The target was the head-closure protein from Bradyrhizobium, or possibly one domain of it.

Target sequence: MAINLDVLLQSPIFDFWAVDCTFVPLKSQPSASSYPGRGILNTYSTDVTALDGSLYSDQRTILDIRESEFAVLPMQNDHVIIPVDCNNVPKGEYQIVDAVSDGGGQTMLTIRKYETVI

Starting nanobody, numbered sequentially along the chain: QVQLQESGGGSVQAGGSLRLSCVASGSDEKPDIMDWYRQAPGKQRELVAGILLSRLPHYGDFVKGRFTISRDNAKNTVYLQMDSLKPEDTAVYYCAALLFTDSTTAENYWGHGTQVTVSS

Here is the predicted structure of the unmutated complex.
Amino acid sequence: MAINLDVLLQSPIFDFWAVDCTFVPLKSQPSASSYPGRGILNTYSTDVTALDGSLYSDQRTILDIRESEFAVLPMQNDHVIIPVDCNNVPKGEYQIVDAVSDGGGQTMLTIRKYETVI
Amino acid sequence: QVQLQESGGGSVQAGGSLRLSCVASGSDEKPDIMDWYRQAPGKQRELVAGILLSRLPHYGDFVKGRFTISRDNAKNTVYLQMDSLKPEDTAVYYCAALLFTDSTTAENYWGHGTQVTVSS
């Protein structure tokens, strides 16, 4: 069943699908500690056909948040920690690479896995 | 289950330096975040510095520039190098660690605290 993201983000259904995570406000609040939050995780894949006819996947990870749950909105270059593998999103540290508001109280955060230096 | 052990606190004169250490034990997983907090008598506990598993650091406003946080992931140890210490840095310093030890909930673990005293 395809679920409309607007319905999920604006209703009690958000509470059902949202996953707990930890926001690290490296950019939005550089002197503040990390804080708990939540959002709906989705992975979007687009098949891309190369000129030679071969097919490959381009994958994006989106964390959809309700703006009313945040005193200061997460922004680009903040980090988020995903605590467990969920919806094809591996657990770990992610960088927010883009933040786009829908103008109706929801923000879509594009996130990318952040490489851990050993 | 996770235990945090601080060391390196003590007394020092203004302008001096101290290095705090905190070792995390009791889990195979490394803490996602390790922080230092401090609390002076009559004041609220405040963030001094934090460091991610990726070693990205962040600092409280008024301690930035004088303190340096680092971590050794092989030893599960976080360090706080404190230079140019001032009497207002006198506080109990606490190590804290954030781990996800079950599927959905972050667990916060705290050390006992170590006293830092800076004489004028």

Every structure and binding effect described here was predicted by computation, and none was measured.

Incorporating L to R at position 52, in the binder's CDR2, was predicted to reduce affinity sharply. The original leucine rested against V24 and E93, on strands of the target, whereas the mutant could not be placed with confidence. You might have expected arginine to pair with the glutamate, but losing a compact hydrophobic neighbor for V24 probably mattered more.

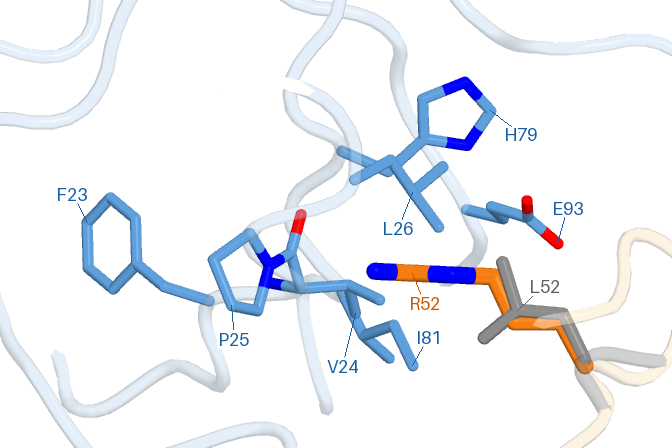
L to R at position 52 near target V24, L26, I81 and E93, with the old side chain gray, the new one orange and the target's residues blue. Each close-up shows one of several predicted models, with close polar atoms joined by dashes; the description keeps to bonds found in a majority of the models.

Changing L to A at position 98, in CDR3, rendered the binder far less potent in the predictions than the best design so far. Leucine had leaned on the target's T22, and with alanine no reliable binding arrangement emerged. A lone methyl group was presumably too short to fill that space.

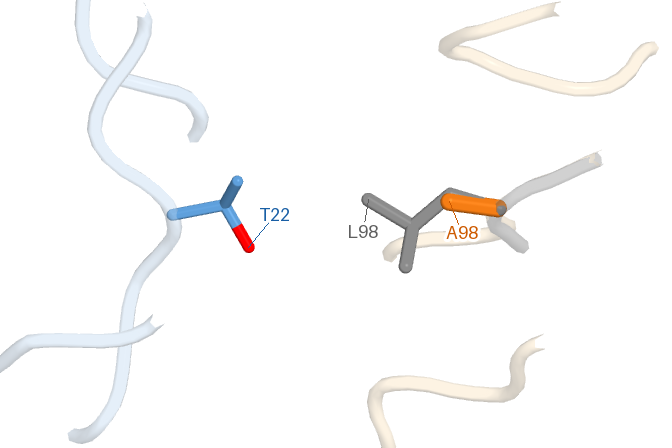
L to A at position 98, beside target T22.

For the mutant with L to Y at position 52, computed binding strength seemed much lower than for the best design so far. Leucine's fit against target V24 and E93 gave way to an uncertain complex. Tyrosine offered plenty of nonpolar surface, so the trouble may have been its size and shape.

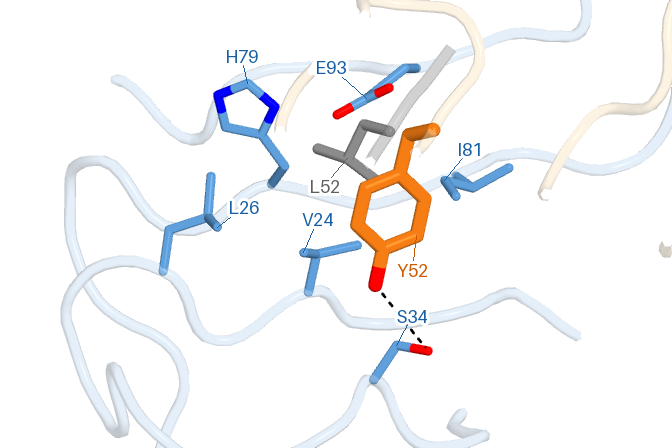
L to Y at position 52, among target V24, L26, I81 and E93.

The binder with D to T at position 32, in CDR1, was predicted to underperform the best design so far by a wide margin. Aspartate had lain against the target's I81, and the threonine mutant had no dependable placement. Threonine would seem the more natural partner for isoleucine, so that contact did not explain the loss.

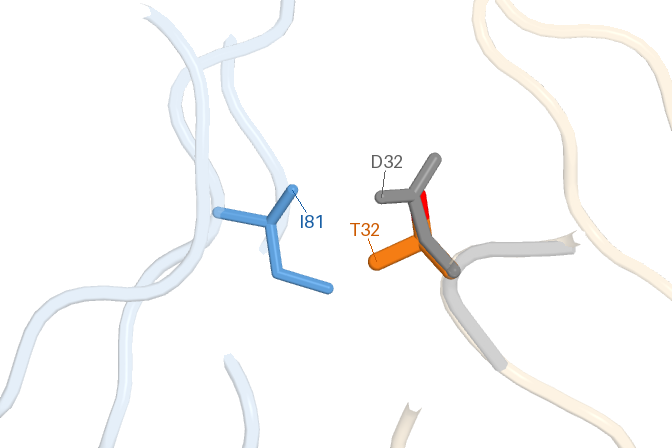
D to T at position 32, beside target I81.

Incorporating I to L at position 33, also in CDR1, was predicted to boost affinity. Isoleucine had packed against target I81, while leucine only grazed I81 and S34. Lighter contact was no obvious reason for a gain, though moving the branch away from the backbone may have let this region settle more comfortably. This mutant became the best design so far.

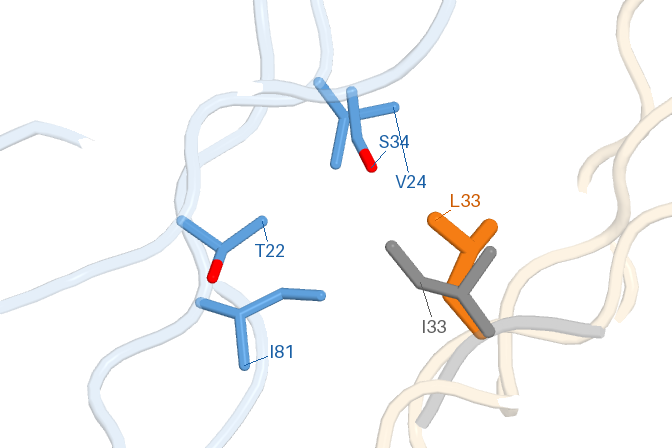
I to L at position 33, near target V24, S34 and I81.

Changing R to I at position 55, in CDR2, left the binder much less potent in the model than the best design so far. Arginine had merely brushed V117 and I118 at the target's end, yet with isoleucine the binding geometry became unclear. Such faint contacts hardly accounted for it, and perhaps the branched residue suited the binder's loop poorly.

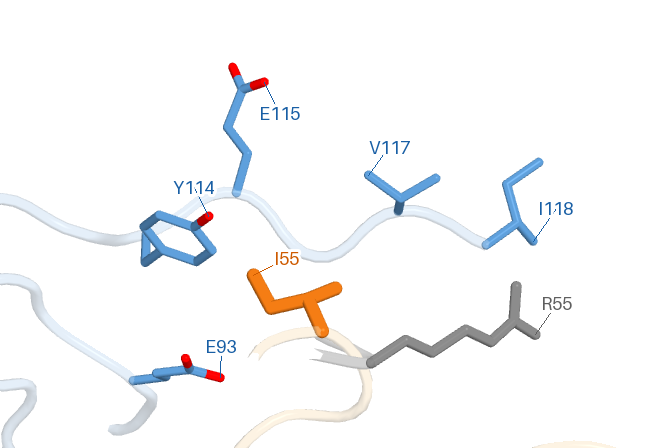
R to I at position 55, near target Y114, V117 and I118.

With L to R at position 56, also in CDR2, predicted binding strength seemed far below that of the best design so far. Leucine had sat against the target's L26, and the arginine mutant found no convincing position on the target. A charged group was likely a poor substitute in that leucine-to-leucine contact.

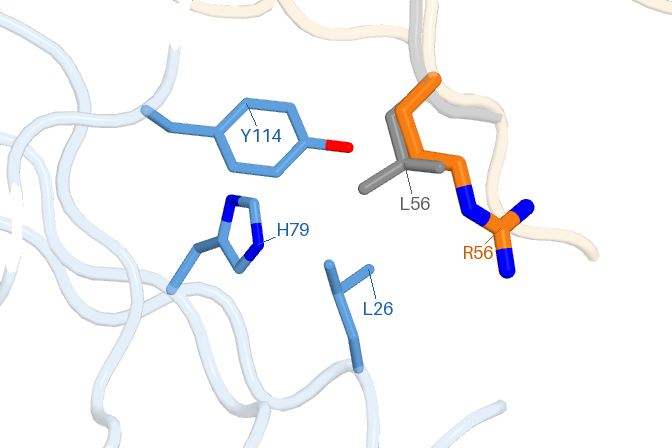
L to R at position 56, near target L26, H79 and Y114.

The binder with L to F at position 52 fell well short of the best design so far in computed binding. By this stage leucine nestled against target V24, I81 and E93, while phenylalanine gave no trustworthy complex. Since this ring lacked tyrosine's hydroxyl, the result pointed toward the aromatic shape itself as the difficulty.

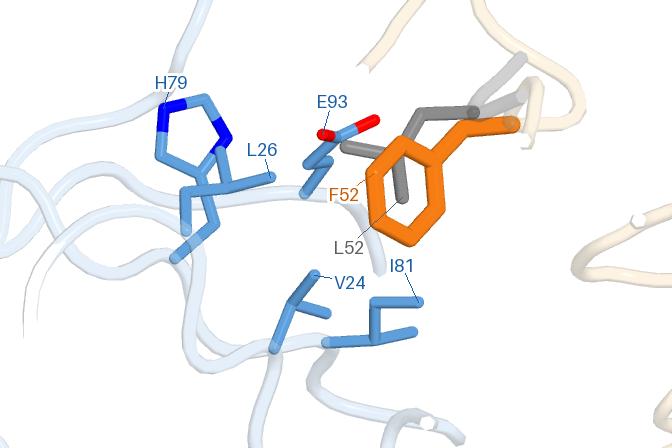
L to F at position 52, among target V24, I81 and E93.

Incorporating K to S at position 30, in CDR1, was expected to reduce affinity greatly. Neither lysine nor serine kept up any contact with the target, so the contacts offered no explanation. An indirect effect on the loop's shape or the binder's charge was possible.

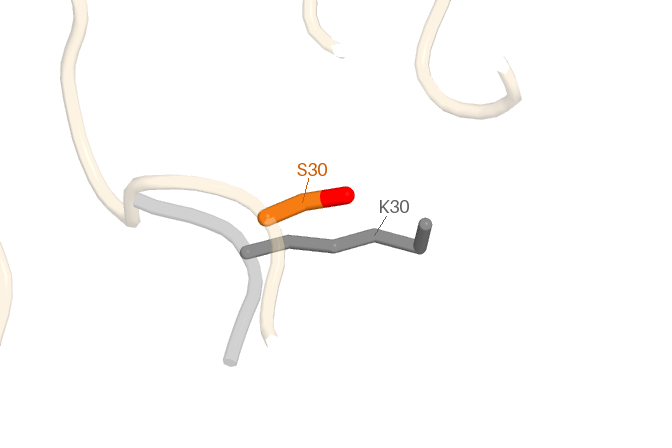
K to S at position 30, with no target residue close enough to be drawn.

Changing T to G at position 104, in CDR3, made the binder more potent, by prediction, than the best design so far. Threonine had skimmed target D20, and glycine instead lightly met P83 and V84. Elsewhere, the salt bridge from binder E29 to target K91 disappeared, so it was apparently dispensable. Glycine's backbone freedom may have let CDR3 lie more easily along the target. The mutation was carried forward alongside L33.

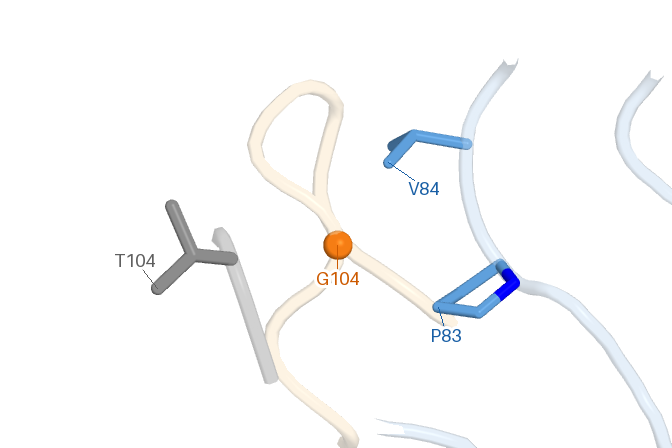
T to G at position 104, near target P83 and V84.

For H to R at position 58, in CDR2, modelled binding strength seemed higher than for the best design so far. Histidine had packed against target L26. Arginine lay along V24, L26 and S33 and hydrogen-bonded to the backbone of A32. Meanwhile, binder L52 gained contact with target L26, and binder L56 lost its hold on L26 and H79. Arginine probably suited this spot because its long stem could cover hydrophobic residues while its polar tip reached the target's loop. It joined L33 and G104 in the best design so far.

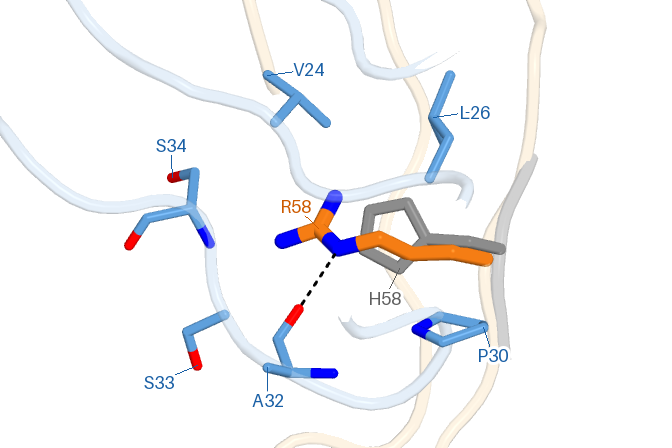
H to R at position 58, among target V24, L26, A32 and S33.

The binder with L to T at position 56 was predicted to underperform the best design so far. Leucine now rested on target Y114, whereas threonine settled against L26. The shorter, more polar side chain probably supplied less of the hydrophobic surface that this position favored.

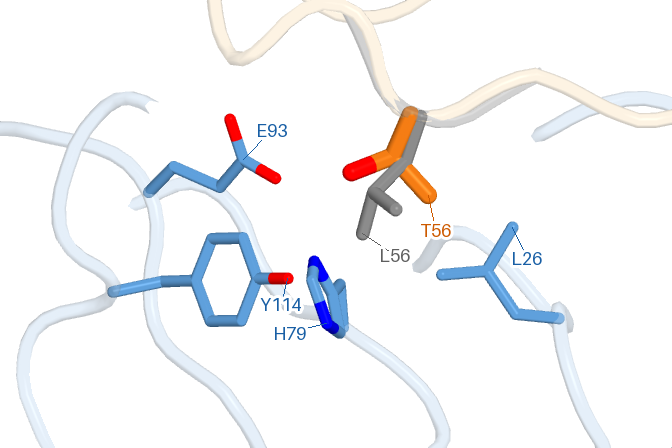
L to T at position 56, near target L26 and Y114.

Incorporating D to A at position 102, in CDR3, was predicted to leave affinity about the same. Both residues made only glancing contact with target V84, which suggested that the negative charge contributed little here. Aspartate was retained.

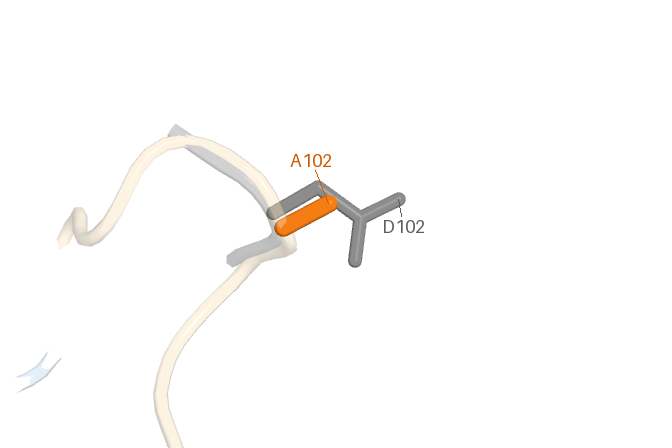
D to A at position 102, with no target residue close enough to be drawn.

Changing S to L at position 103 left the binder roughly as potent in the calculations as the best design so far. Serine had just reached target V84, and leucine did no more. Extra hydrophobic bulk apparently found nothing to fill at this edge, and serine stayed.

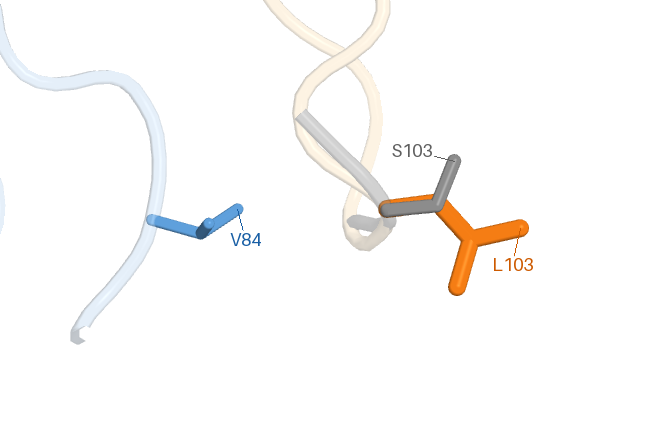
S to L at position 103, beside target V84.

With L to I at position 52, predicted binding strength seemed far lower than for the best design so far. Leucine now engaged target V24, L26, I81 and E93, but its isomer left the complex poorly defined. Together with arginine, tyrosine and phenylalanine, this suggested a site that needed leucine's particular shape as well as its hydrophobicity.

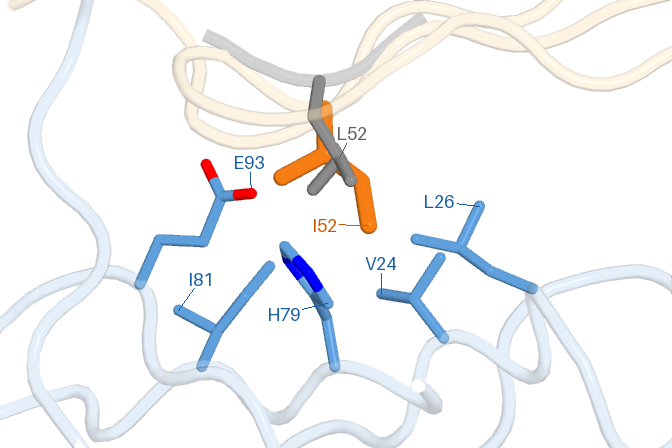
L to I at position 52, among target V24, L26, I81 and E93.

The binder with L to M at position 33 trailed the best design so far badly in computed binding. Leucine had only a faint contact with target S34, yet methionine yielded no credible docking. The contacts said little about why, but with leucine ahead of both isoleucine and methionine, local shape looked important.

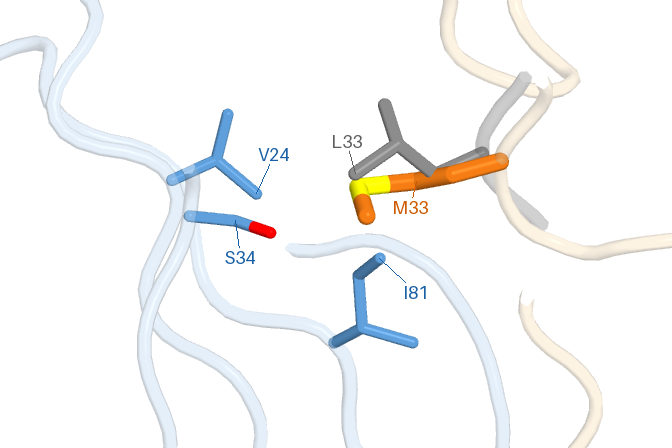
L to M at position 33, near target V24, S34 and I81.

Incorporating R to S at position 58 was predicted to reduce affinity steeply. Arginine had spanned target V24, L26 and S33 and bonded to the A32 backbone, and the serine mutant could not be positioned reliably. Serine was presumably too short for either job, consistent with the earlier advantage of arginine over histidine.

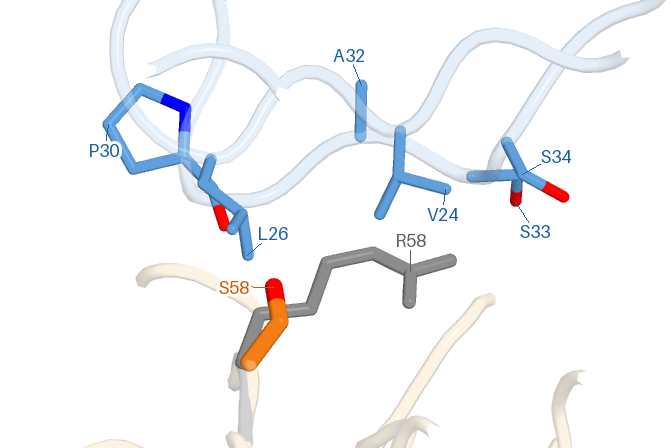
R to S at position 58, near target V24, L26, A32 and S33.

Changing Y to E at position 59, in CDR2, rendered the binder less potent in the model than the best design so far. Both residues hydrogen-bonded to target S31 through their backbone, and binder D61 even gained packing against S31. Those contacts did not explain the decline. The ring may have supported the binder's own structure, or another negative charge near D61 may have been unwelcome.

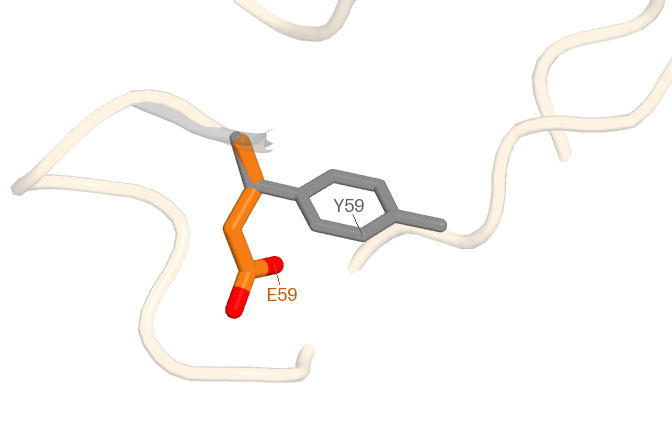
Y to E at position 59, with no target residue close enough to be drawn.

For L to K at position 56, expected binding strength seemed much lower than for the best design so far. Leucine had packed on target Y114, while lysine left the binder's placement in doubt. Like arginine and threonine, it put a polar group where a nonpolar side chain appeared to fit better.

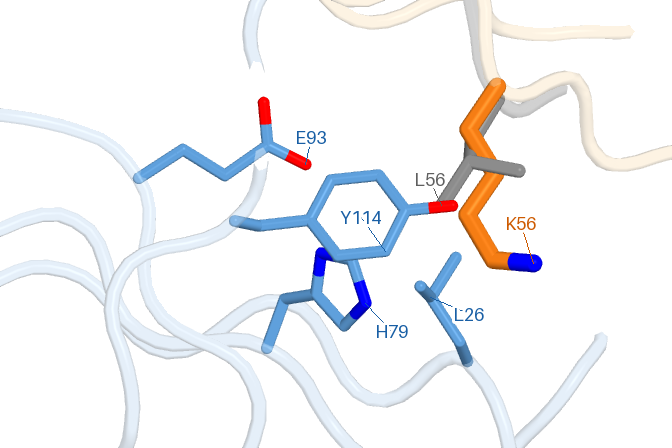
L to K at position 56, near target L26, E93 and Y114.

The best design overall therefore carried I to L at position 33, H to R at position 58 and T to G at position 104. It was predicted to bind far better than the starting nanobody, with a confidently modelled interface.

Final sequence: QVQLQESGGGSVQAGGSLRLSCVASGSDEKPDLMDWYRQAPGKQRELVAGILLSRLPRYGDFVKGRFTISRDNAKNTVYLQMDSLKPEDTAVYYCAALLFTDSGTAENYWGHGTQVTVSS

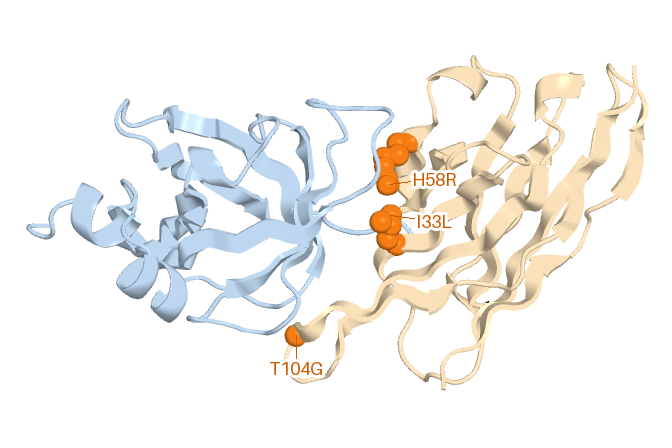
The final complex, with the target pale blue, the binder pale orange and the side chains that differ from the start as orange spheres.

So what did this target want? Above all, the predictions favored a closely fitted CDR2. That meant leucine at binder position 52 against target V24, L26, I81 and E93, a hydrophobic leucine at 56 against Y114, and a long arginine at 58 reaching across V24 and L26 to the A32 backbone. Hydrogen bonds surrounded this packing, from binder S54 to target E93, from the Y59 backbone and D61 to S31, and from Y37 to S33. From the other loops, binder L98 covered target T22, F100 covered I81 and P83, and D32 met I81. Of these supporting residues, S54, D61, Y37 and F100 were never varied.

The predictions also favored leucine at binder position 33 and a flexible glycine at 104, and were indifferent to the mutations tried at 102 and 103. They argued against rings, charge or altered branching at 52, polar or charged residues at 56, and short side chains at 58 and 98. They also favored keeping the binder's K30, D32, R55 and Y59, whose replacement lowered computed binding for reasons the contacts did not reveal.